Minibinder variants against a helix-turn-helix regulator

The target is a helix-turn-helix transcriptional regulator from Actinomycetes. The site spans helices, loops and neighboring strands, where aromatic side chains lie among mostly positive charges. The binder is a 69-residue minibinder that meets this surface with two helices.

Target sequence: MTLSKDLVAASATPMVLLVLSTGPDYGYSILRRIAEASDGQLEWSEGLLYPLLHRLERAGRISAQWGVADSGRRRKYYTLTSDGAAELASLEAQWQLAARTINALREAASAATTPAHATVPSATPGAPSSTAPTPGPRPKERA

Starting binder sequence: GKTRFEVDDDFEGAEERLAERYDALERKKARLKKSGRYDRAGRRRINAEHGRALRAFDREMRAIRRQLE

Backbone model:
């Protein structure tokens, strides 16, 4: 399953901030953790993540510092700031509101669209025809 | 093809280079702001440089992925 571009864009920020809420991390690891959390079903492009990280850093939602990886290579690590944590809480609340509203509307739609096939018994009663089957229980079923 | 360890190292190198380019562009942006030259044309040039850096990184990442066993 793949999310639409609009849905990816709307959910990308809280996903990144959630990863960073568990501790500092760097870009390639963030990509991997998002893929793992979705069982590989979300395929983020690098073109999505790194501009987002840059924007979040510029906005003060994350901070960045250079560190040294186990390989000896320099790596830019990102850390959630207090402003970023506040934004995450706000985004989570907004996501919950949207989800609740969709669910409520779906339940209302289901109640309003009682399927005619599901609620109408077979409408071939025994008119003066032989089409009226005698409804008998059929204990044919096996477990 | 490369081992997964060698591919992971290549990914980390590409990421380091992109991060360095972004830092350099932030310093350039700051100089333009200080000199009063971060106008519409200056913003367009900086945005274009960000786009070029990202596309080069994306090409690099795709090439590395093709080598993964």
């Amino acid at each position: 399953m793949t999310l639409s571009k609009d849905l990816v864009a709307a959910s990308a920020t809280p996903m990144v901030l959630l990863v960073l809420s568990t501790g500092p991390d760097y870009g390639y690891s963030i990509l991997r953790r998002i893929a793992e959390a979705s069982d590989g079903q979300l395929e983020w492009s690098e073109g999505l993540l790194y501009p987002l990280l840059h924007r979040l850093e510029r906005a003060g939602r994350i901070s960045a510092q250079w560190g040294v990886a186990d390989s000896g290579r320099r790596r830019k690590y990102y850390t959630l700031t207090s402003d970023g944590a506040a934004e995450l809480a706000s985004l989570e609340a907004q996501w919950q509101l949207a989800a609740r509203t969709i669910n409520a509307l779906r339940e209302a739609a289901s109640a309003a669209t009682t399927p005619a096939h599901a609620t109408v018994p077979s409408a071939t009663p025994g008119a003066p025809s032989s089409t009226a089957p005698t409804p008998g229980p059929r204990p044919k079923e096996r477990a | 093809g490369k081992t997964r360890f060698e591919v992971d190292d290549d990914f980390e190198g590409a990421e380091e280079r992109l991060a360095e380019r972004y830092d350099a562009l932030e310093r350039k942006k700051a100089r333009l702001k200080k000199s009063g030259r971060y106008d519409r044309a200056g913003r367009r040039r900086i945005n274009a440089e960000h786009g070029r850096a990202l596309r080069a990184f994306d090409r690099e990442m795709r090439a590395i992925r093709r080598q993964l066993e």

Every structure and binding outcome here is computed, not measured.

The helical part of the site includes target G27, Y28, R32, E46, G47, Y50, P51, H54 and R58, with Y26 on an adjoining loop. The strands contribute W66 and a basic run of R73, R74, R75 and K76. In the starting design, binder helix 1 makes most of the contacts, largely through acidic side chains, and helix 2 adds a mostly hydrophobic patch. Each variant is made from the running best, which at first is the starting design, and is compared with it.

Variant 1. E12D with E26R is likely a large setback. Both positions are on helix 1. Binder E12 rests against target R75 and forms a salt bridge with it, while binder E26 hydrogen-bonds to target H54 and pairs with target R58. The variant has no reliable bound arrangement, so its new contacts are unknown. Aspartate keeps the charge at position 12 but shortens its reach, and arginine at 26 would bring a positive charge toward R58. Either could be responsible.

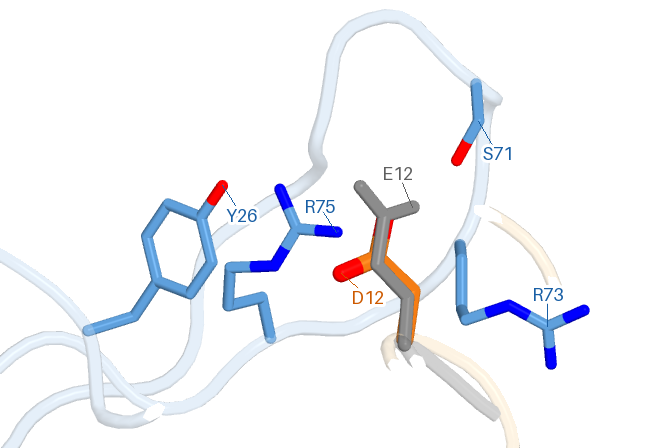
E12D near target Y26, R73 and R75, overlaid on the earlier design's pose, with the old side chain gray, the new one orange and target residues blue. The close-ups each come from a single predicted structure, whose polar contacts are dashed; the description keeps to bonds found in a majority of the models.

Variant 2. Binding to the target under F11M and K29Y is predicted to be severely impaired. On helix 1, binder F11 lies against target Y28, whereas binder K29 makes no consistent contact. After the edits, the binder cannot be placed with confidence. A flexible methionine may fit Y28 less well than the ring does, or the new tyrosine may disturb the binder indirectly. The contacts do not settle which.

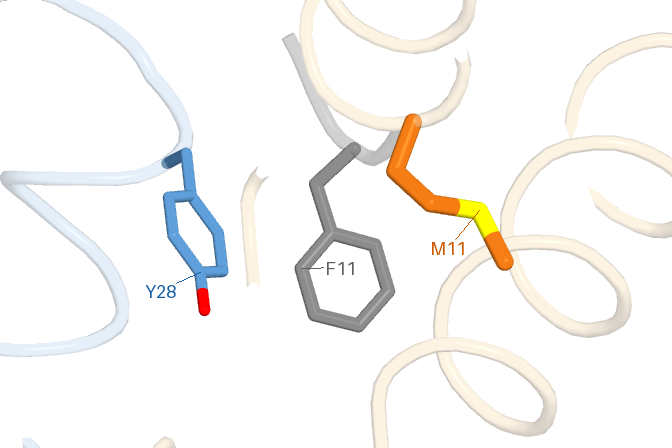
F11M beside target Y28, with the variant superimposed on the earlier design's pose.

Variant 3. I'd call D23E with R65L a loser for predicted binding, by a wide margin. Binder D23, on helix 1, hydrogen-bonds to target W66 and forms a salt bridge with target K76. Binder R65, on helix 2, pairs with target E46. No dependable complex emerges for the variant. Leucine cannot make the E46 salt bridge, and glutamate's extra methylene may carry the carboxylate past its partners, so each helix may lose a point of attachment.

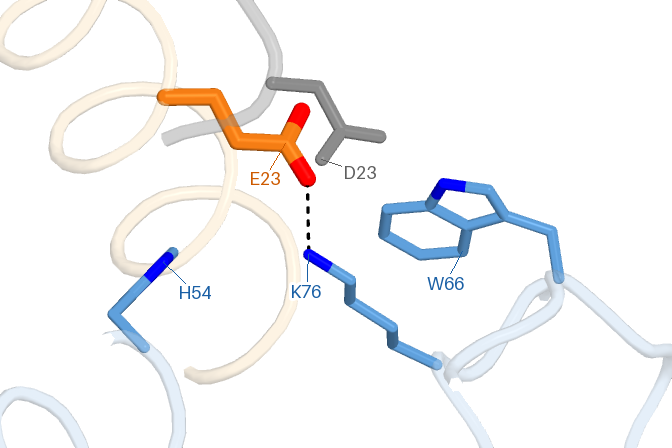
D23E with target H54, W66 and K76.

Variant 4. The binder bearing D9S and L54V is predicted to fall far short of the running best. Binder D9, early in helix 1, makes a salt bridge with target R73, and binder L54, on helix 2, covers target G47 and P51. The variant's placement is too uncertain to give new contacts. Serine gives up the charge, while valine is shorter than leucine and less comfortable in a helix. Both are plausible costs, and this pair does not separate them.

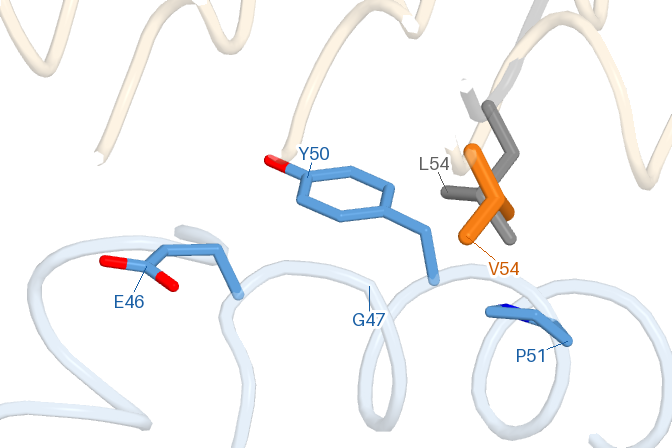
L54V with target E46, G47, Y50 and P51.

Variant 5. G13A and L54D in the binder: likely a much poorer binder than the running best. Binder G13, on helix 1, only grazes target R73, while binder L54 sits on the nonpolar surface of target G47 and P51. The edited binder finds no convincing position. An aspartate here would have to shed water with no positive partner in that patch, and it would lie near the acidic target E46. That is a reasonable suspicion, although the alanine may also contribute.

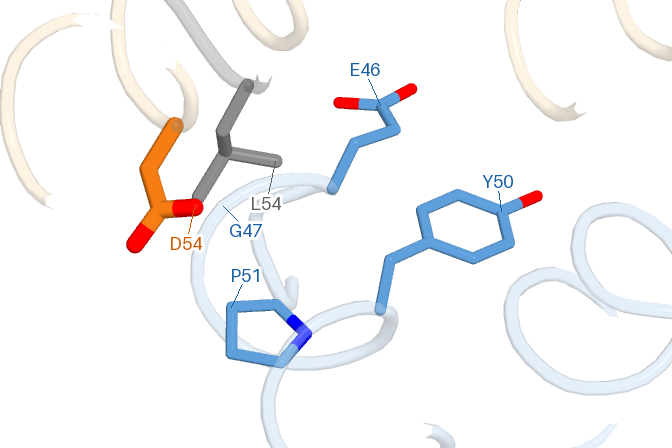
L54D with target E46, G47, Y50 and P51.

Variant 6. G13A alone is likely a setback. The glycine's marginal contact with target R73 gives way to an uncertain complex. Alanine normally favors a helix more than glycine does, and the contacts offer no clear reason for the loss. The drop is smaller than in variant 5, which suggests that L54D does additional harm there.

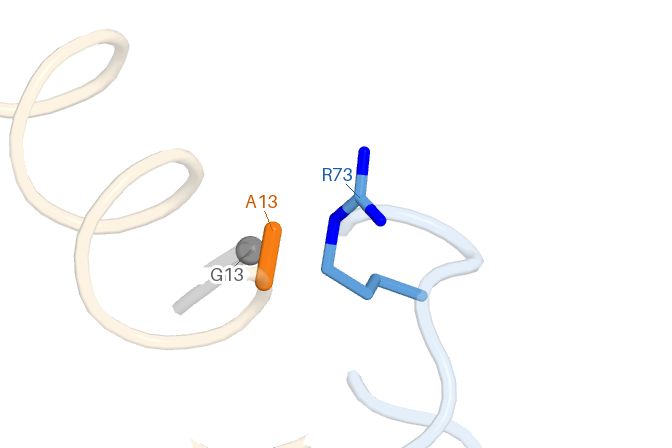
G13A beside target R73.

Variant 7. Modelled binding under A19R is severely impaired. Binder A19, in the middle of helix 1, tucks against target W66 and K76. With arginine there, no trustworthy binding geometry is found. The long side chain may be too large for the space, and it would bring a positive charge up to K76 and the basic strand. Size and charge could both count against it.

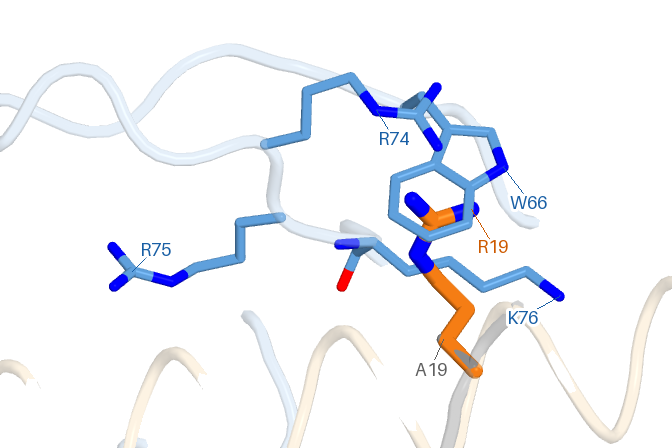
A19R near target W66, R74, R75 and K76, overlaid on the earlier design's pose.

Variant 8. I'd call E26G a predicted loser for binding the target. Binder E26 lies against target H54 and R58, with a hydrogen bond to the first and a salt bridge to the second. Glycine has no side chain to offer either residue, and the variant's docking is unresolved. It also makes the backbone more flexible, so the loss may reflect a looser helix 1 as well as the missing contacts.

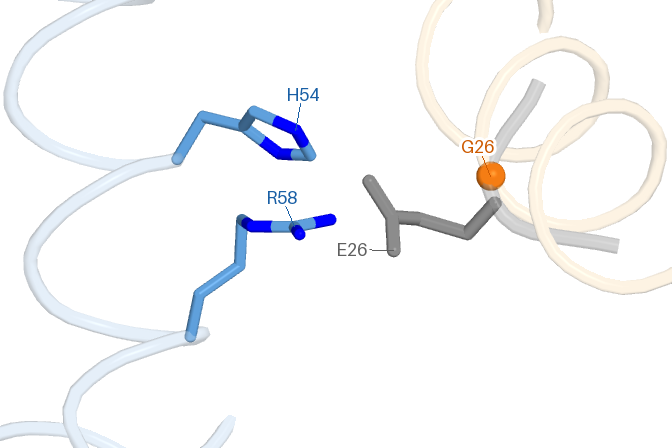
E26G with target H54 and R58.

Variant 9. The binder bearing E15Q greatly underperforms the running best in the prediction. Binder E15, on helix 1, nestles against target G27, Y28 and Y50, hydrogen-bonding to the backbone of the first two and to Y50. The glutamine variant yields no reliable interface. Glutamine is nearly the same size, but it is neutral and replaces an accepting oxygen with a donating group. The natural inference is that this cluster of target groups needs a carboxylate.

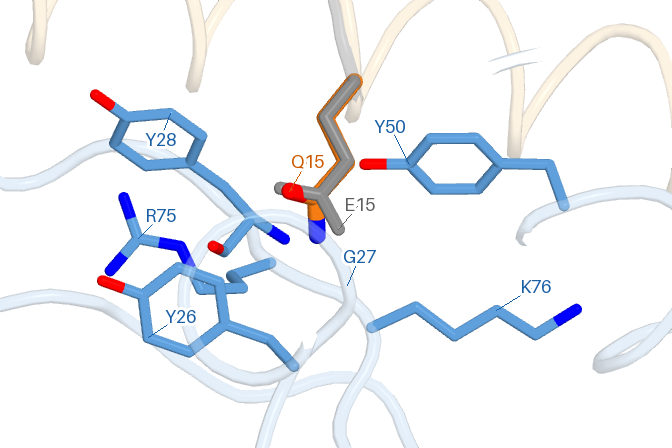
E15Q near target G27, Y28 and Y50, superimposed on the earlier design's pose.

Variant 10. E26D in the binder: likely a better binder than the running best. Binder D26 keeps the hydrogen bond and packing with target H54 but loses the glutamate's contacts with target R58, including the salt bridge. That bridge therefore appears dispensable. A shorter acid may hold H54 while giving up less freedom of motion, though no new contact accounts for the gain. E26D is carried forward.

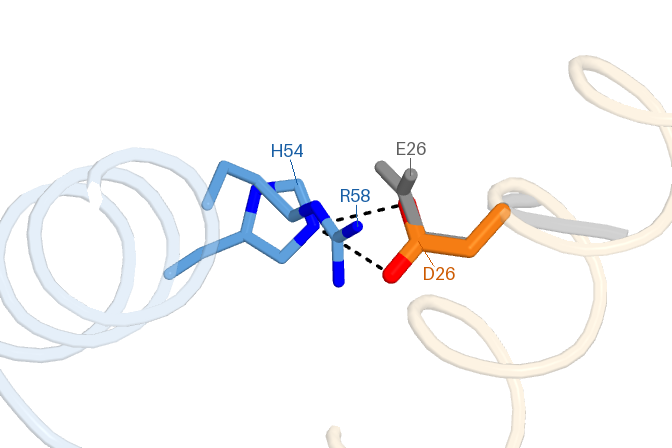
E26D with target H54 and R58.

Variant 11. D23F is likely a major setback. Binder F23 lies against target W66, but the aspartate's hydrogen bond to W66 and salt bridge with target K76 are gone. Contacts also change along helix 1. Binder E12 gains packing with target Y28 and R73 and a backbone hydrogen bond to R75, while binder E15 loses its bonds to the backbone of target G27 and Y28, and binder E16 stops packing against target R74. The bulky ring seems to shift the helix, and aromatic contact appears a poor trade for the polar bonds.

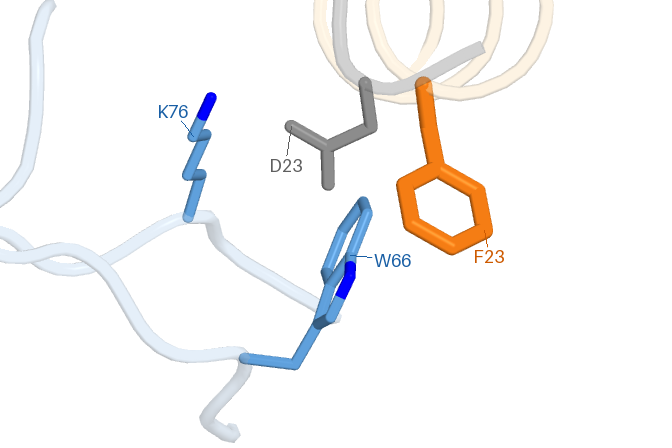
D23F with target W66 and K76.

Variant 12. Binding to the target under F11A is predicted to improve. Binder A11 still touches target Y28, and its neighbors pick up contacts. Binder D9 adds a backbone hydrogen bond to target R73, and binder E12 now meets target Y28 and forms a salt bridge with target R32. Binder R17 also no longer sits close to the like charge of R73. Removing the ring probably lets this end of helix 1 settle more favorably. F11A joins E26D in the running best.

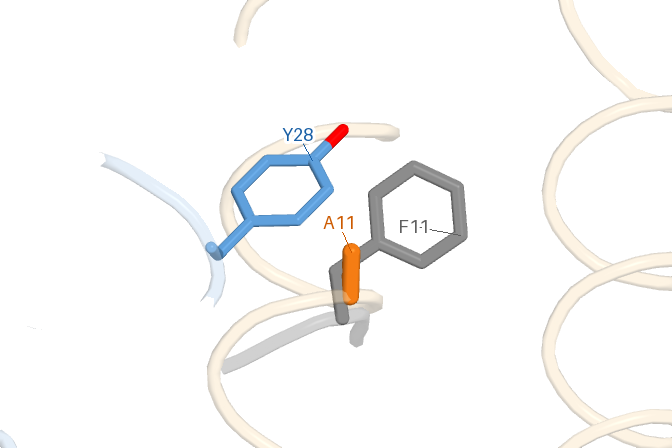
F11A beside target Y28.

Variant 13. I'd call E12K a heavy loser for computed binding. In the running best, binder E12 hydrogen-bonds to target Y26, rests against Y26 and Y28, and forms salt bridges with target R32 and R75. The lysine variant cannot be positioned reliably. Reversing the charge next to those arginines would turn attraction into repulsion, which is the simplest reading of the loss.

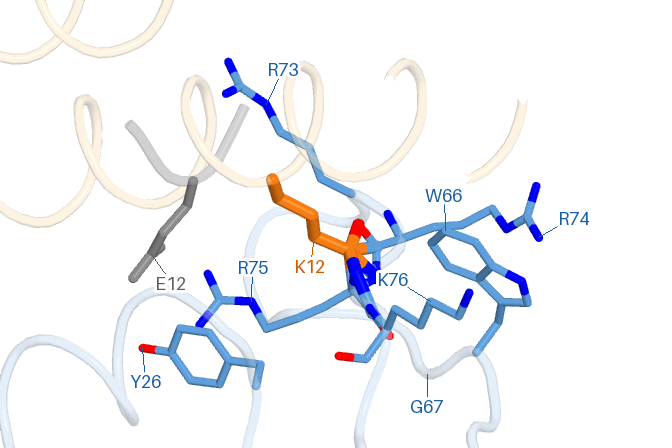
E12K with target Y26, W66 and the stretch from R73 to K76.

Variant 14. The binder bearing D23N is expected to perform far below the running best. Binder D23 links target W66 and K76, and with asparagine the bound arrangement becomes uncertain. Asparagine has almost the same shape and can still form hydrogen bonds, but it cannot make a salt bridge. Together with D23F, this points to a need for negative charge. Variant 3 hints that length matters too, although its second edit leaves that open.

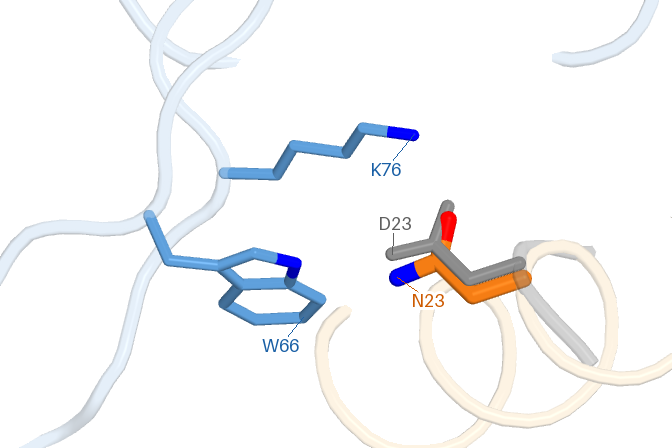
D23N near target W66 and K76, overlaid on the earlier design's pose.

Variant 15. A19N in the binder: likely a stronger binder than the running best. Binder N19 lies against target W66 and K76, as alanine does, with no new hydrogen bond. Elsewhere, binder E12 loses its salt bridge with target R32, so the contacts do not readily explain the gain. A modest, neutral side chain may fill the space better than alanine while avoiding the bulk and charge of arginine. A19N is kept, along with F11A and E26D.

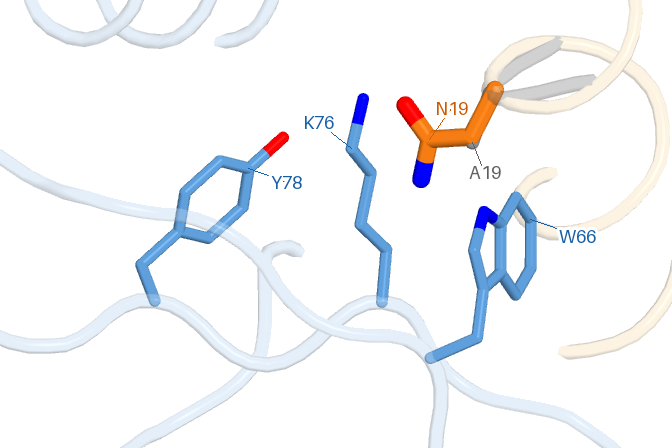
A19N with target W66, K76 and Y78.

Variant 16. E16Q is likely a wash. Binder E16, on helix 1, leans on target W66 and R74 and pairs with target R73. Glutamine retains the packing and loses the salt bridge. The charge here seems to matter little, perhaps because binder D9 also engages R73, in sharp contrast to the same substitution at binder position 15. The running best keeps E16.

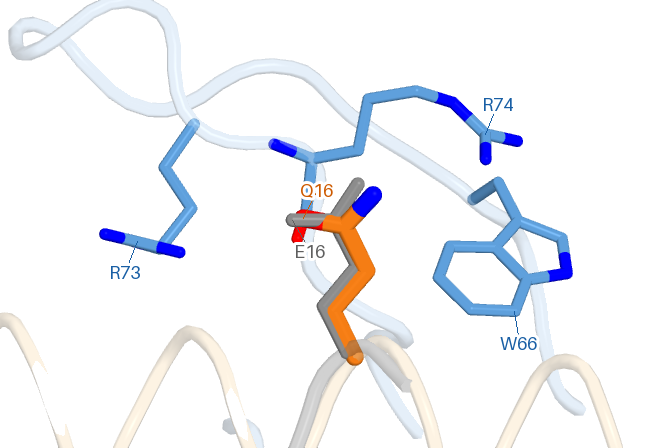
E16Q with target W66, R73 and R74.

Variant 17. Predicted binding under L18Y and D58S is improved. On helix 1, binder Y18 keeps the leucine's packing against target Y50 and adds a hydrogen bond to target H54. On helix 2, binder D58 sits near the like charge of target E46, whereas the neutral S58 just brushes E46 and G47. Binder L54 gains contact with E46, and binder D26 lets go of H54. The new hydrogen bond and the relief of repulsion could each help, so neither edit gets sole credit. Both are carried forward.

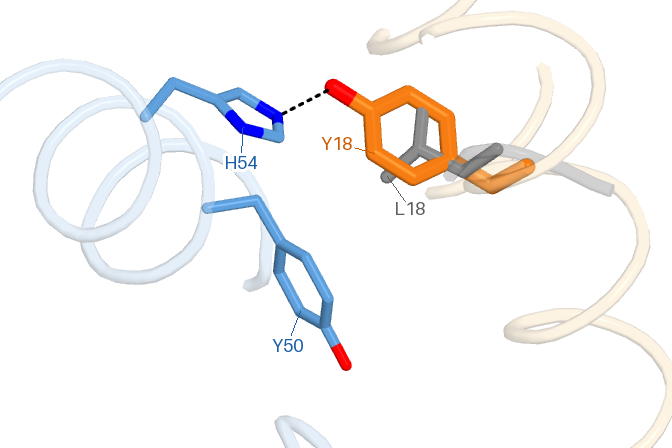
L18Y with target Y50 and H54.

Variant 18. I'd call Y22R with L54E a loser for modelled binding. Binder Y22, on helix 1, lies against target H54 and hydrogen-bonds to target R58. R22 keeps that packing but bonds to H54 instead, and binder Y18 loses its own bond to the histidine. On helix 2, the leucine's contact with target E46, G47 and P51 dwindles to a glancing touch of P51 by binder E54. Competition for H54 and loss of nonpolar cover are both plausible causes.

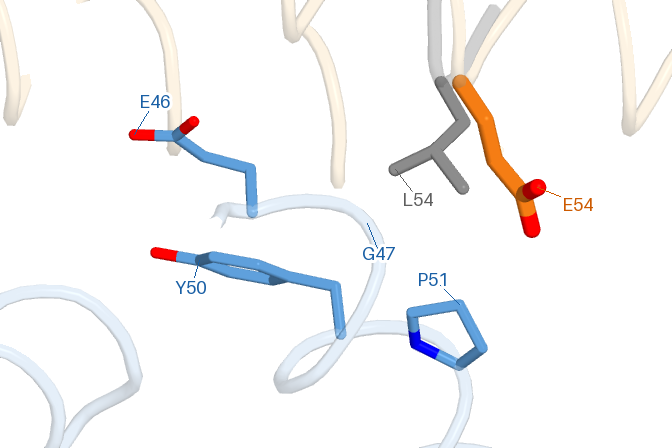
L54E with target E46, G47, Y50 and P51.

Variant 19. The binder bearing E15L is predicted to underperform the running best by a large margin. Binder L15 makes contact with target Y26 and Y50, but it cannot reproduce the glutamate's hydrogen bonds to Y50 and the backbone of target G27 and Y28. Those polar groups probably go without a good partner. As with E15Q, a side chain of similar size does not seem able to stand in for the carboxylate.

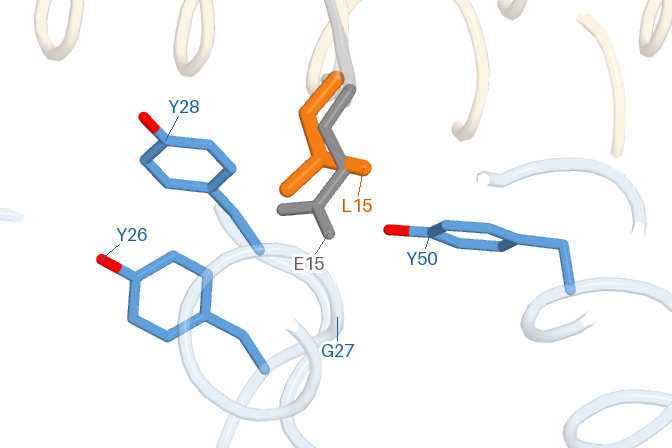
E15L with target Y26, G27, Y28 and Y50.

The best design overall is variant 17, which carries F11A, L18Y, A19N, E26D and D58S. It is predicted to bind far better than the starting design, and its interface is modelled with confidence.

Final binder sequence: GKTRFEVDDDAEGAEERYNERYDALDRKKARLKKSGRYDRAGRRRINAEHGRALRAFSREMRAIRRQLE

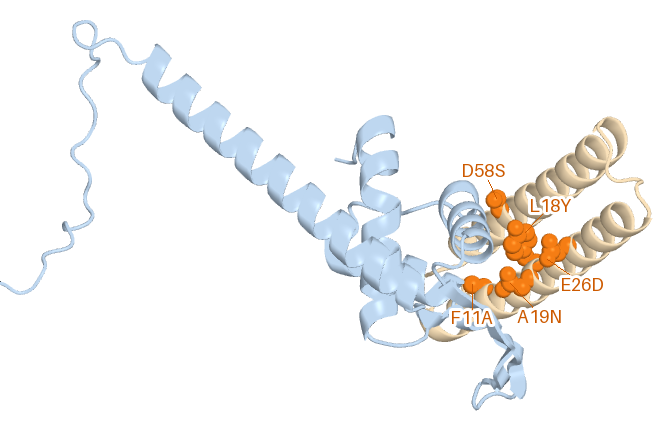
The whole final complex, with the target pale blue, the binder pale orange and the side chains that differ from the start shown as orange spheres.

The predictions favor an acidic helix laid along the target's basic and aromatic surface. The clearest requirements are a glutamate at binder position 15, bonding to target Y50 and the backbone of G27 and Y28, and an aspartate at binder position 23, linking target W66 and K76. Even the matching amides fare much worse at these positions. An acid also suits binder position 12, near target R75, whereas position 16 tolerates glutamine. Binder D8, D9 and E20 add salt bridges to target R32, R73 and R74, respectively, though none is tested alone.

Between the acids, the predictions favor a small side chain at binder position 11, against target Y28, and a modest neutral one at 19, against target W66 and K76. Glycine does better than alanine at binder position 13. Aspartate does better than glutamate or glycine at 26, although it makes no steady contact in the final design. Tyrosine at 18 and serine at 58 are favored as a pair. On helix 2, binder L54, F57 and M61 give hydrophobic cover around target E46, G47, Y50 and P51, and binder R65 pairs with E46. Every replacement of L54 fares worse, but always alongside another edit.

The changes the predictions disfavor are positive charge at binder position 12 or 19, loss of the carboxylate at 15 or 23, a bulky ring at 11 and, less certainly, a shorter or acidic side chain at 54.